Reshaping a minibinder against a cupin domain

The target, a cupin type-2 domain-containing protein from the Terrabacteria group, possibly just one domain of it: MYYYSYMYPYQYYSNAPMYAYDRQPVYPYFPGPFDRGESNGYWYPQYEDERITLKDYGKQPFVVNIEEAAEQNNTFRTALWTGNHLQVTLMSIPVGGDIGLEVHPDVDQFLRIEEGEGVVKMGDSESNLTFQRNVTEDFAIMVPAGKWHNVINTGNEPLKLYSIYAPPEHPFGTVHRTKTEAMAAENQS

The starting minibinder, 63 residues long: VPRASLEENGRIYFPDGMTEEQIVEDRRKILEWLEQNPAAKREADRRRAEAKAAHKARKRGRR

Folding the sequences together gives this model.
């Protein structure tokens, strides 16, 4: 049987409301590109994006918008908070890249995808990764100690995530700009 | 051998039972097909951007 397309997005739109006359008053329309104006809203020249300083805040009390921190990060790995019992890192995985197949014998790892899409592989041996899941924004990934795992960026944009190691895995203040840099650091230790 | 597929939301789905090498290869084949089919590529890119924007809007509005 040959494929027939269900690429009929109009089925969605044919059921859309017909309030073309009394549009949403917010701004996507009024006075947006649809009516006759260039601007579709009003904004103040107030700064609206305060960049988070990405560094290891250590064992200090700390509160952060973790989604914004992860999306802002452009390094392969940046330690954000290293305590006695857990460590939070931010990761950005380039298009076509991956975290790297690895195992942590004595560390549980939590990962949360904040932007992008990928595939998670896990298994009991390096050559037998039988667990597989597609992941995207807001997916959580739990990797038990001793489980081989990798996360592959299968999307068309950088995969932004944060990871929690329990106990800490990397030195305080770790920054790896690239996967190659991360692998080089592993070999020197 | 299971095969990856291009979903309606413009994302590529990878069924269970694929090796990492197969995932990389099937992704490459789908991307190559999209480059050879510009209208399909534009539509897939548009749908993916719409799904991402809708998800972020719902997330911020839920509380």
């Amino acid at each position: 049987m040959y494929y027939y397309s269900y690429m009929y997005p109009y089925q969605y739109y044919s059921n859309a409301p017909m309030y073309a006359y009394d549009r949403q008053p917010v701004y996507p329309y009024f006075p947006g590109p649809f009516d006759r104006g260039e601007s579709n809203g009003y904004w103040y020249p107030q700064y609206e994006d305060e960049r988070i300083t990405l560094k290891d805040y250590g064992k200090q009390p700390f509160v952060v918008n973790i989604e914004e921190a992860a999306e802002q990060n452009n390094t392969f790995r940046t330690a954000l908070w290293t305590g006695n019992h857990l460590q939070v890192t931010l990761m950005s995985i380039p298009v076509g890249g991956d975290i790297g197949l690895e195992v942590h014998p004595d560390v549980d790892q939590f990962l949360r995808i904040e932007e992008g899409e990928g595939v998670v592989k896990m298994g009991d041996s390096e050559s037998n990764l039988t667990f597989q899941r597609n992941v995207t924004e807001d997916f959580a990934i739990m990797v038990p100690a001793g489980k081989w795992h990798n996360v592959i960026n299968t999307g068309n944009e950088p995969l932004k995530l944060y990871s929690i190691y329990a106990p800490p895995e990397h030195p305080f203040g770790t920054v790896h700009r690239t996967k190659t840099e991360a692998m080089a650091a592993e070999n020197q230790s | 051998v299971p095969r990856a597929s291009l979903e309606e939301n413009g994302r590529i789905y990878f069924p269970d039972g694929m090796t990492e090498e197969q995932i990389v290869e099937d992704r490459r084949k789908i991307l190559e097909w999209l480059e050879q089919n510009p209208a399909a590529k534009r539509e897939a890119d548009r749908r993916r951007a719409e799904a991402k924007a809708a998800h972020k809007a719902r997330k911020r509005g839920r509380r």

The site spans target strands carrying Glu115, Val119, Lys121, Gln132, Asn134 and Asp138, loops carrying Glu117, Glu137 and Thr154 through Glu157, and a helix carrying Glu67. The binder meets it with a strand, the following loop and two helices. Nothing here is measured in a lab: every structure and outcome is a computed prediction. Each round alters the incumbent, the best design so far, which is initially the starting sequence.

Round 1 makes R11N, which probably leaves the binder holding the target less tightly. On the binder's strand, Arg11 forms salt bridges with the target's Glu117 and Glu137 and a hydrogen bond with Thr136. The variant cannot be placed reliably, plausibly because short, neutral asparagine cannot span these acids or offset their charge. Arg11 stays.

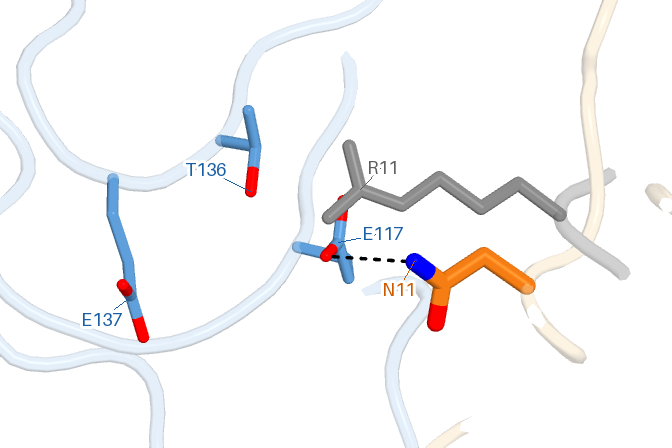
R11N near the target's Glu117, Thr136 and Glu137, with the old side chain gray, the new one orange and target residues blue. Each close-up shows one of several predicted models, with close polar atoms joined by dashes; some don't hold up in repeat predictions, and the text doesn't count them.

Round 2 pairs Y13Q with R48T, and in the model the pair seems strongly unfavorable to binding. The binder's Tyr13, on the strand, rests against the target's Asn134, while Arg48, on the second helix, hydrogen-bonds to Asn156. The variant's position is uncertain, and neither change can be blamed separately. Both are discarded.

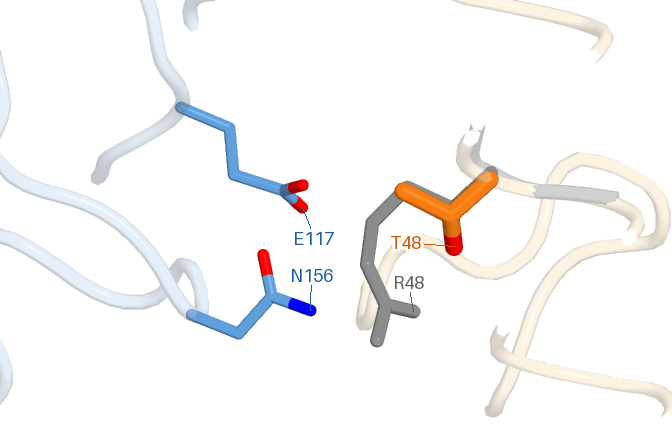
R48T, laid onto the earlier pose, with the target's Glu117 and Asn156.

In round 3, E20D reduces predicted binding. Glu20, on the binder's first helix, lies against the target's Lys121 and Ile152 and hydrogen-bonds to Asn150. Aspartate keeps the charge on a shorter chain, yet yields no dependable pose, so charge alone appears insufficient here. The incumbent stands.

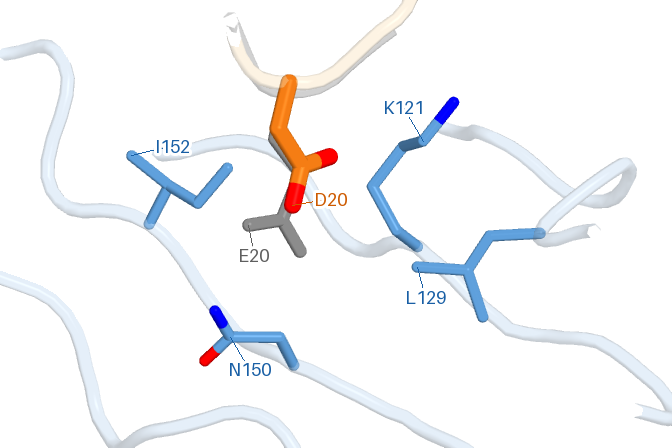
E20D, laid onto the earlier pose, with the target's Lys121, Asn150 and Ile152.

Round 4's variant, D16P with T19S, is expected to bind worse and is dropped. In the binder's loop, Asp16 forms a salt bridge with the target's Arg133, and Thr19 grazes Lys121. Proline removes the charge and restricts the backbone, but with paired changes and no settled pose, the cause remains open.

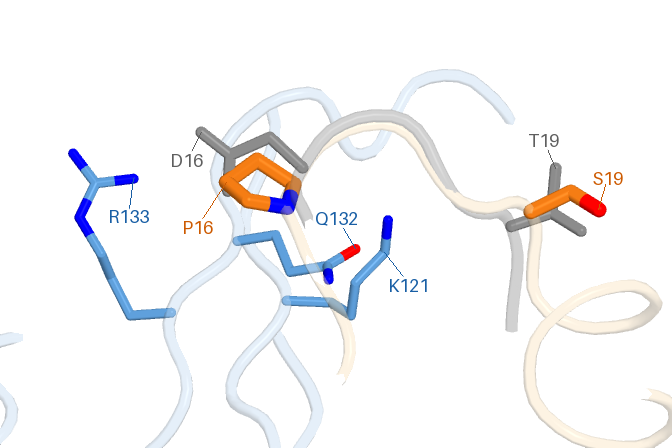
D16P and T19S, laid onto the earlier pose, with the target's Lys121, Gln132 and Arg133.

Round 5 tries K59N, which probably leaves binding about as tight as before. Lys59, on the binder's second helix, forms salt bridges with the target's Glu67 and Asp138. Asparagine hydrogen-bonds to Asp138, and in a shifted pose the binder's Lys56 takes over Glu67, which may compensate. With no clear gain, Lys59 stays.

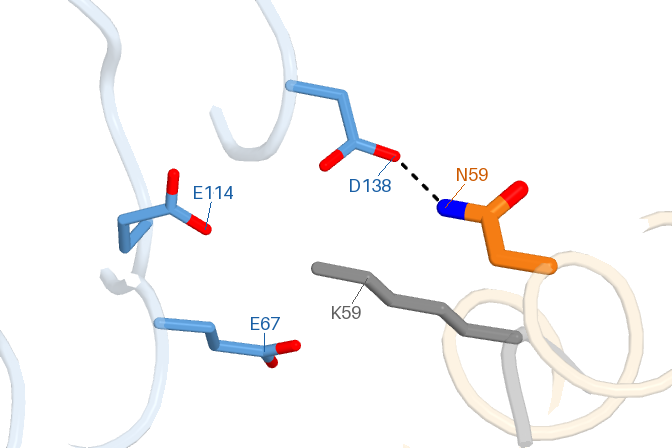
K59N with the target's Glu67, Glu114 and Asp138.

Round 6 combines I12L and E20P, which seem unfavorable to modelled binding. The binder's strand residue Ile12 only brushes the target's Glu117 and Asn134. Proline at 20 lacks the group that hydrogen-bonds to Asn150 and constrains the helix backbone. No reliable arrangement emerges, the effects cannot be separated, and neither change is kept.

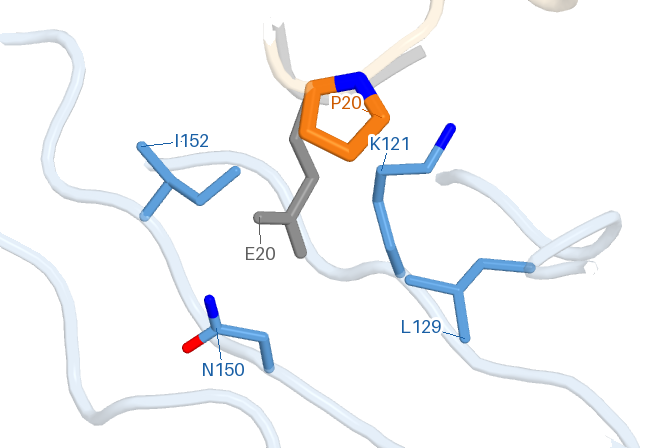
E20P with the target's Lys121, Leu129, Asn150 and Ile152.

In round 7, E20L lowers predicted binding. Leucine might suit the target's hydrophobic Ile152, but it cannot hydrogen-bond to Asn150, and the model fails to dock the variant with confidence. A greasy side chain alone does not seem to be what this spot needs. Glu20 remains.

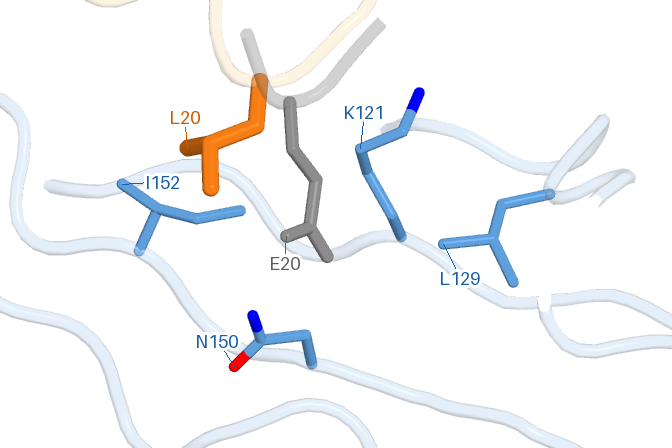
E20L with the target's Lys121, Leu129, Asn150 and Ile152.

Round 8's variant, D16Y with E20S, is predicted to bind better and becomes the incumbent. Tyr16 gives up the salt bridge to the target's Arg133, instead lying against Thr130 and Gln132 and hydrogen-bonding to Thr130's backbone. Ser20 only skims Lys121, Leu129 and Ile152. The pose shifts, and the binder's Met18 gains a backbone hydrogen bond with Gln132. A better-seated loop may outweigh the lost Asn150 bond, though neither change earns the credit alone.

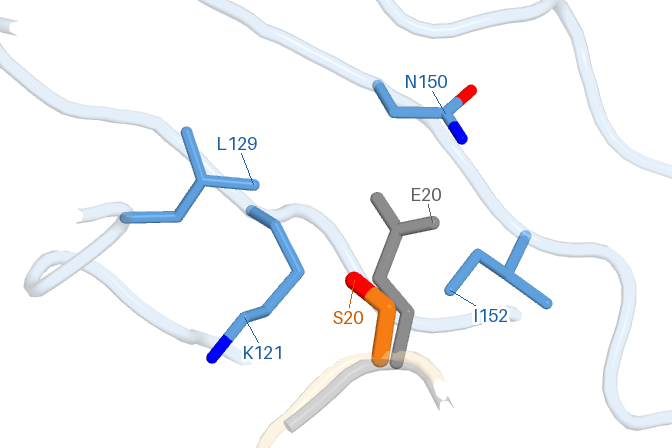
E20S with the target's Lys121, Leu129, Asn150 and Ile152.

Round 9 makes K52M, which probably leaves the binder gripping far less tightly. Lys52, on the second helix, forms salt bridges with the target's Glu115 and Glu157. Methionine is similarly long but uncharged, and the variant finds no convincing position, suggesting that the charge matters. Lys52 stays.

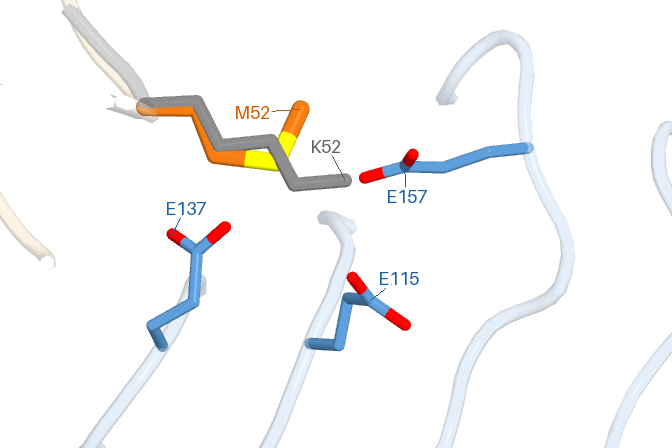
K52M, laid onto the earlier pose, with the target's Glu115, Glu137 and Glu157.

In round 10, F14T seems highly unfavorable to computed binding. The binder's loop residue Phe14 sets its ring against the target's Val119 and Thr154, and makes backbone hydrogen bonds with Gln132 and Asn134. Threonine's placement is unresolved, but it is likely too small to cover that surface and steady those bonds. The change is rejected.

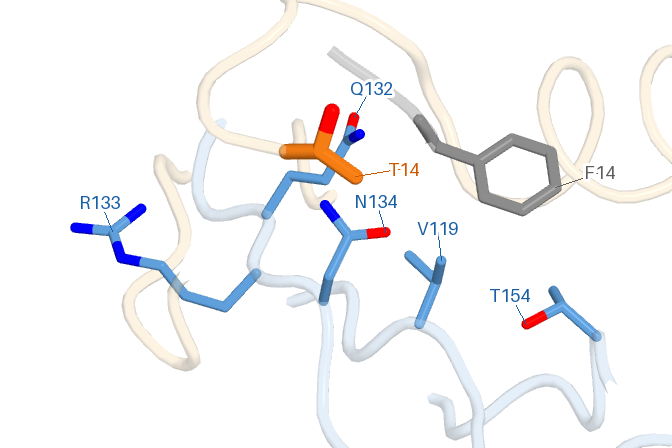
F14T, laid onto the earlier pose, with the target's Val119, Gln132, Asn134 and Thr154.

In round 11, I12N sharply reduces predicted binding and leaves no trustworthy pose. The binder's Ile12 hardly meets the target, so its contacts do not explain this. Perhaps a branched, hydrophobic side chain supports the binder's own strand and fold. Ile12 is retained.

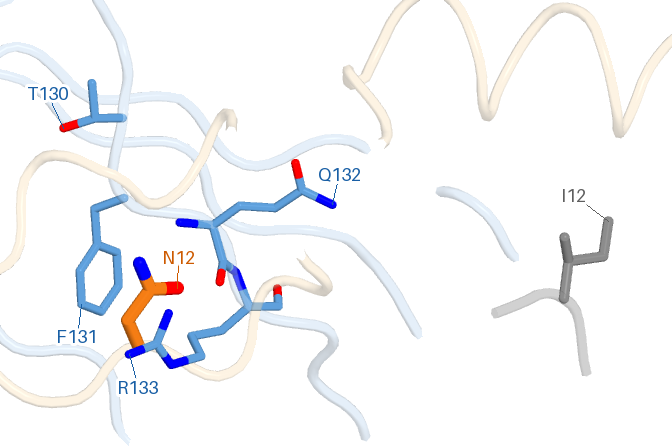
I12N, laid onto the earlier pose, with the target's Thr130, Phe131, Gln132 and Arg133.

Round 12's E8P variant is expected to bind better and is kept. Neither glutamate nor proline at this binder loop position contacts the target steadily, so contacts offer no explanation. The pose shifts; proline may stiffen the loop, or removing a negative charge may help against an acidic site.

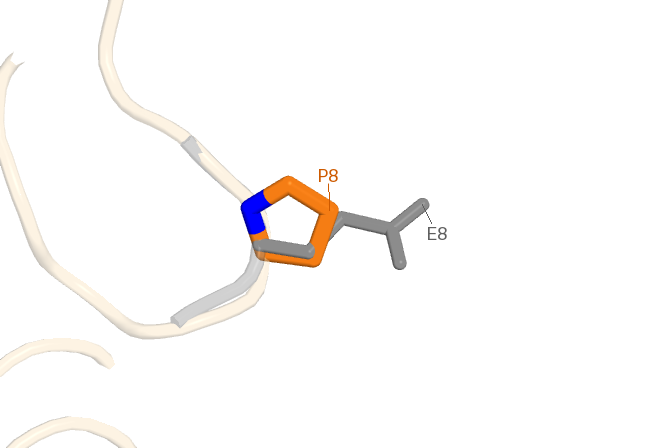
E8P, with no target residue close enough to be drawn.

Round 13 makes R27H, which probably tightens binding, and it joins the incumbent. On the binder's first helix, histidine, like arginine, leans on the target's Thr154 and hydrogen-bonds to the backbone of Thr154 and Gly155. As the pose shifts, the binder's Asp45 gains a hydrogen bond to Asn156 and Arg48 a salt bridge to Glu157, while Lys52 loses its packing against Glu115. The compact ring may let the second helix settle better.

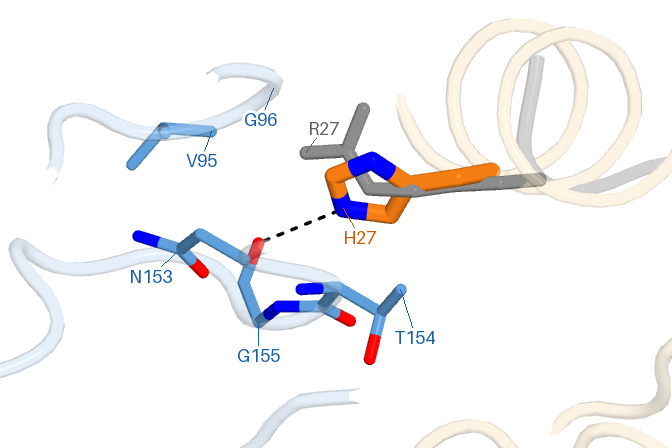
R27H with the target's Asn153, Thr154 and Gly155.

In round 14, R48F seems very unfavorable to predicted binding. The binder's Arg48 now forms salt bridges with the target's Glu117 and Glu157 and hydrogen-bonds to Asn156. Phenylalanine merely rests on Glu117. In the shifted pose, the binder's His55 gains contact with Glu137, but Arg11 loses its salt bridge there and its packing on Thr136. A nonpolar ring appears ill suited among these acids, and Arg48 stays.

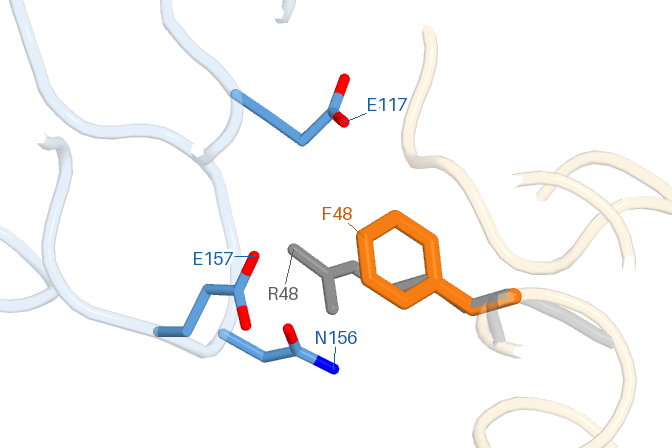
R48F, with the old binder laid onto the new pose, near the target's Glu117, Asn156 and Glu157.

In round 15, R48K barely alters predicted binding. Lysine keeps the links to the target's Glu117 and Asn156 but not Glu157. The pose adjusts: the binder's Lys52 loses its Glu115 salt bridge, Arg11 trades packing on Thr136 for a hydrogen bond, and Ile12 gains a backbone hydrogen bond with Glu117. Either long, positive side chain apparently serves, and the incumbent stands.

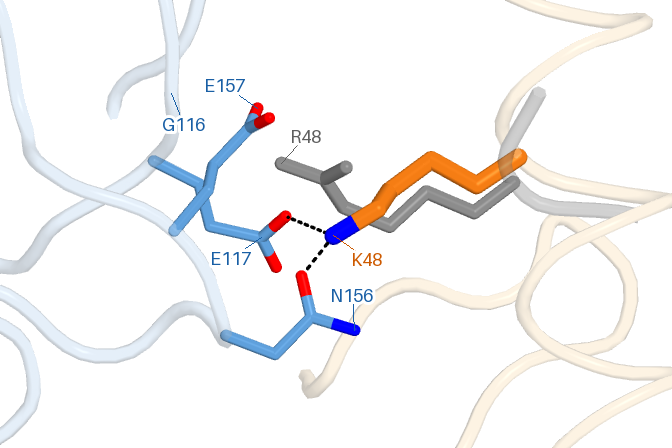
R48K with the target's Glu117, Asn156 and Glu157.

Round 16's K52Q variant is expected to bind worse and is dropped. Glutamine loses the salt bridges to the target's Glu115 and Glu157, only grazing Glu137 and Glu157. With the pose shifted, the binder's Arg48 also leaves Glu157, though Arg11 gains a hydrogen bond to Thr136. As with methionine, the missing charge is the likely cause.

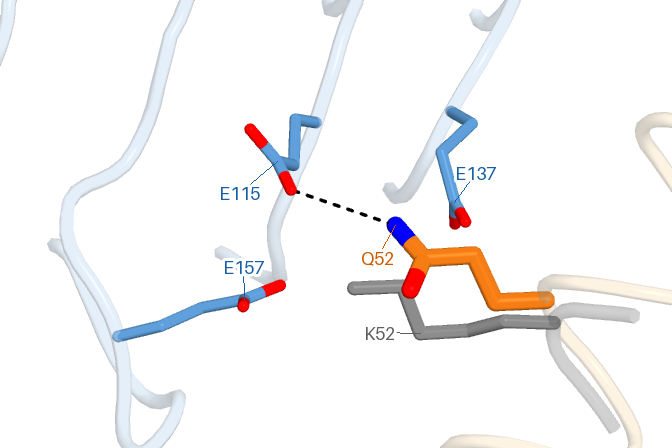
K52Q with the target's Glu115, Glu137 and Glu157.

The best design carries E8P, D16Y, E20S and R27H. It has a confidently modelled interface and is predicted to bind far better than the start.

Its sequence: VPRASLEPNGRIYFPYGMTSEQIVEDHRKILEWLEQNPAAKREADRRRAEAKAAHKARKRGRR

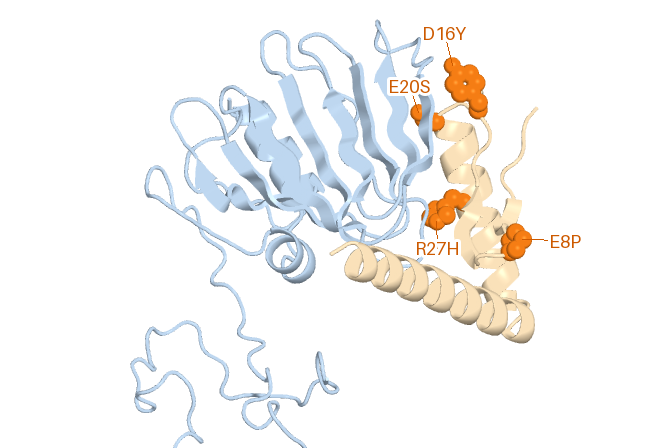
The final complex, with the target pale blue, the binder pale orange and side chains that differ from the start as orange spheres.

The predictions favor long, positive side chains facing the target's acids: binder Arg11 at Glu117 and Glu137, arginine or lysine at 48 by Glu117 and Asn156, and Lys52 at Glu115 and Glu157. Position 59 is more forgiving and tolerates asparagine. They also favor a large hydrophobic ring at binder position 14 over the target's Val119 and Thr154, within a loop making backbone hydrogen bonds to Gln132, Asn134 and Lys121. Histidine suits position 27 against Thr154 and Gly155, Tyr16 and Ser20 are supported as a pair, and Pro8 and Ile12 seem to help indirectly. The models argue against removing the charge at 11, 48 or 52, shrinking Phe14, putting asparagine at 12, or swapping Glu20 alone for aspartate or leucine.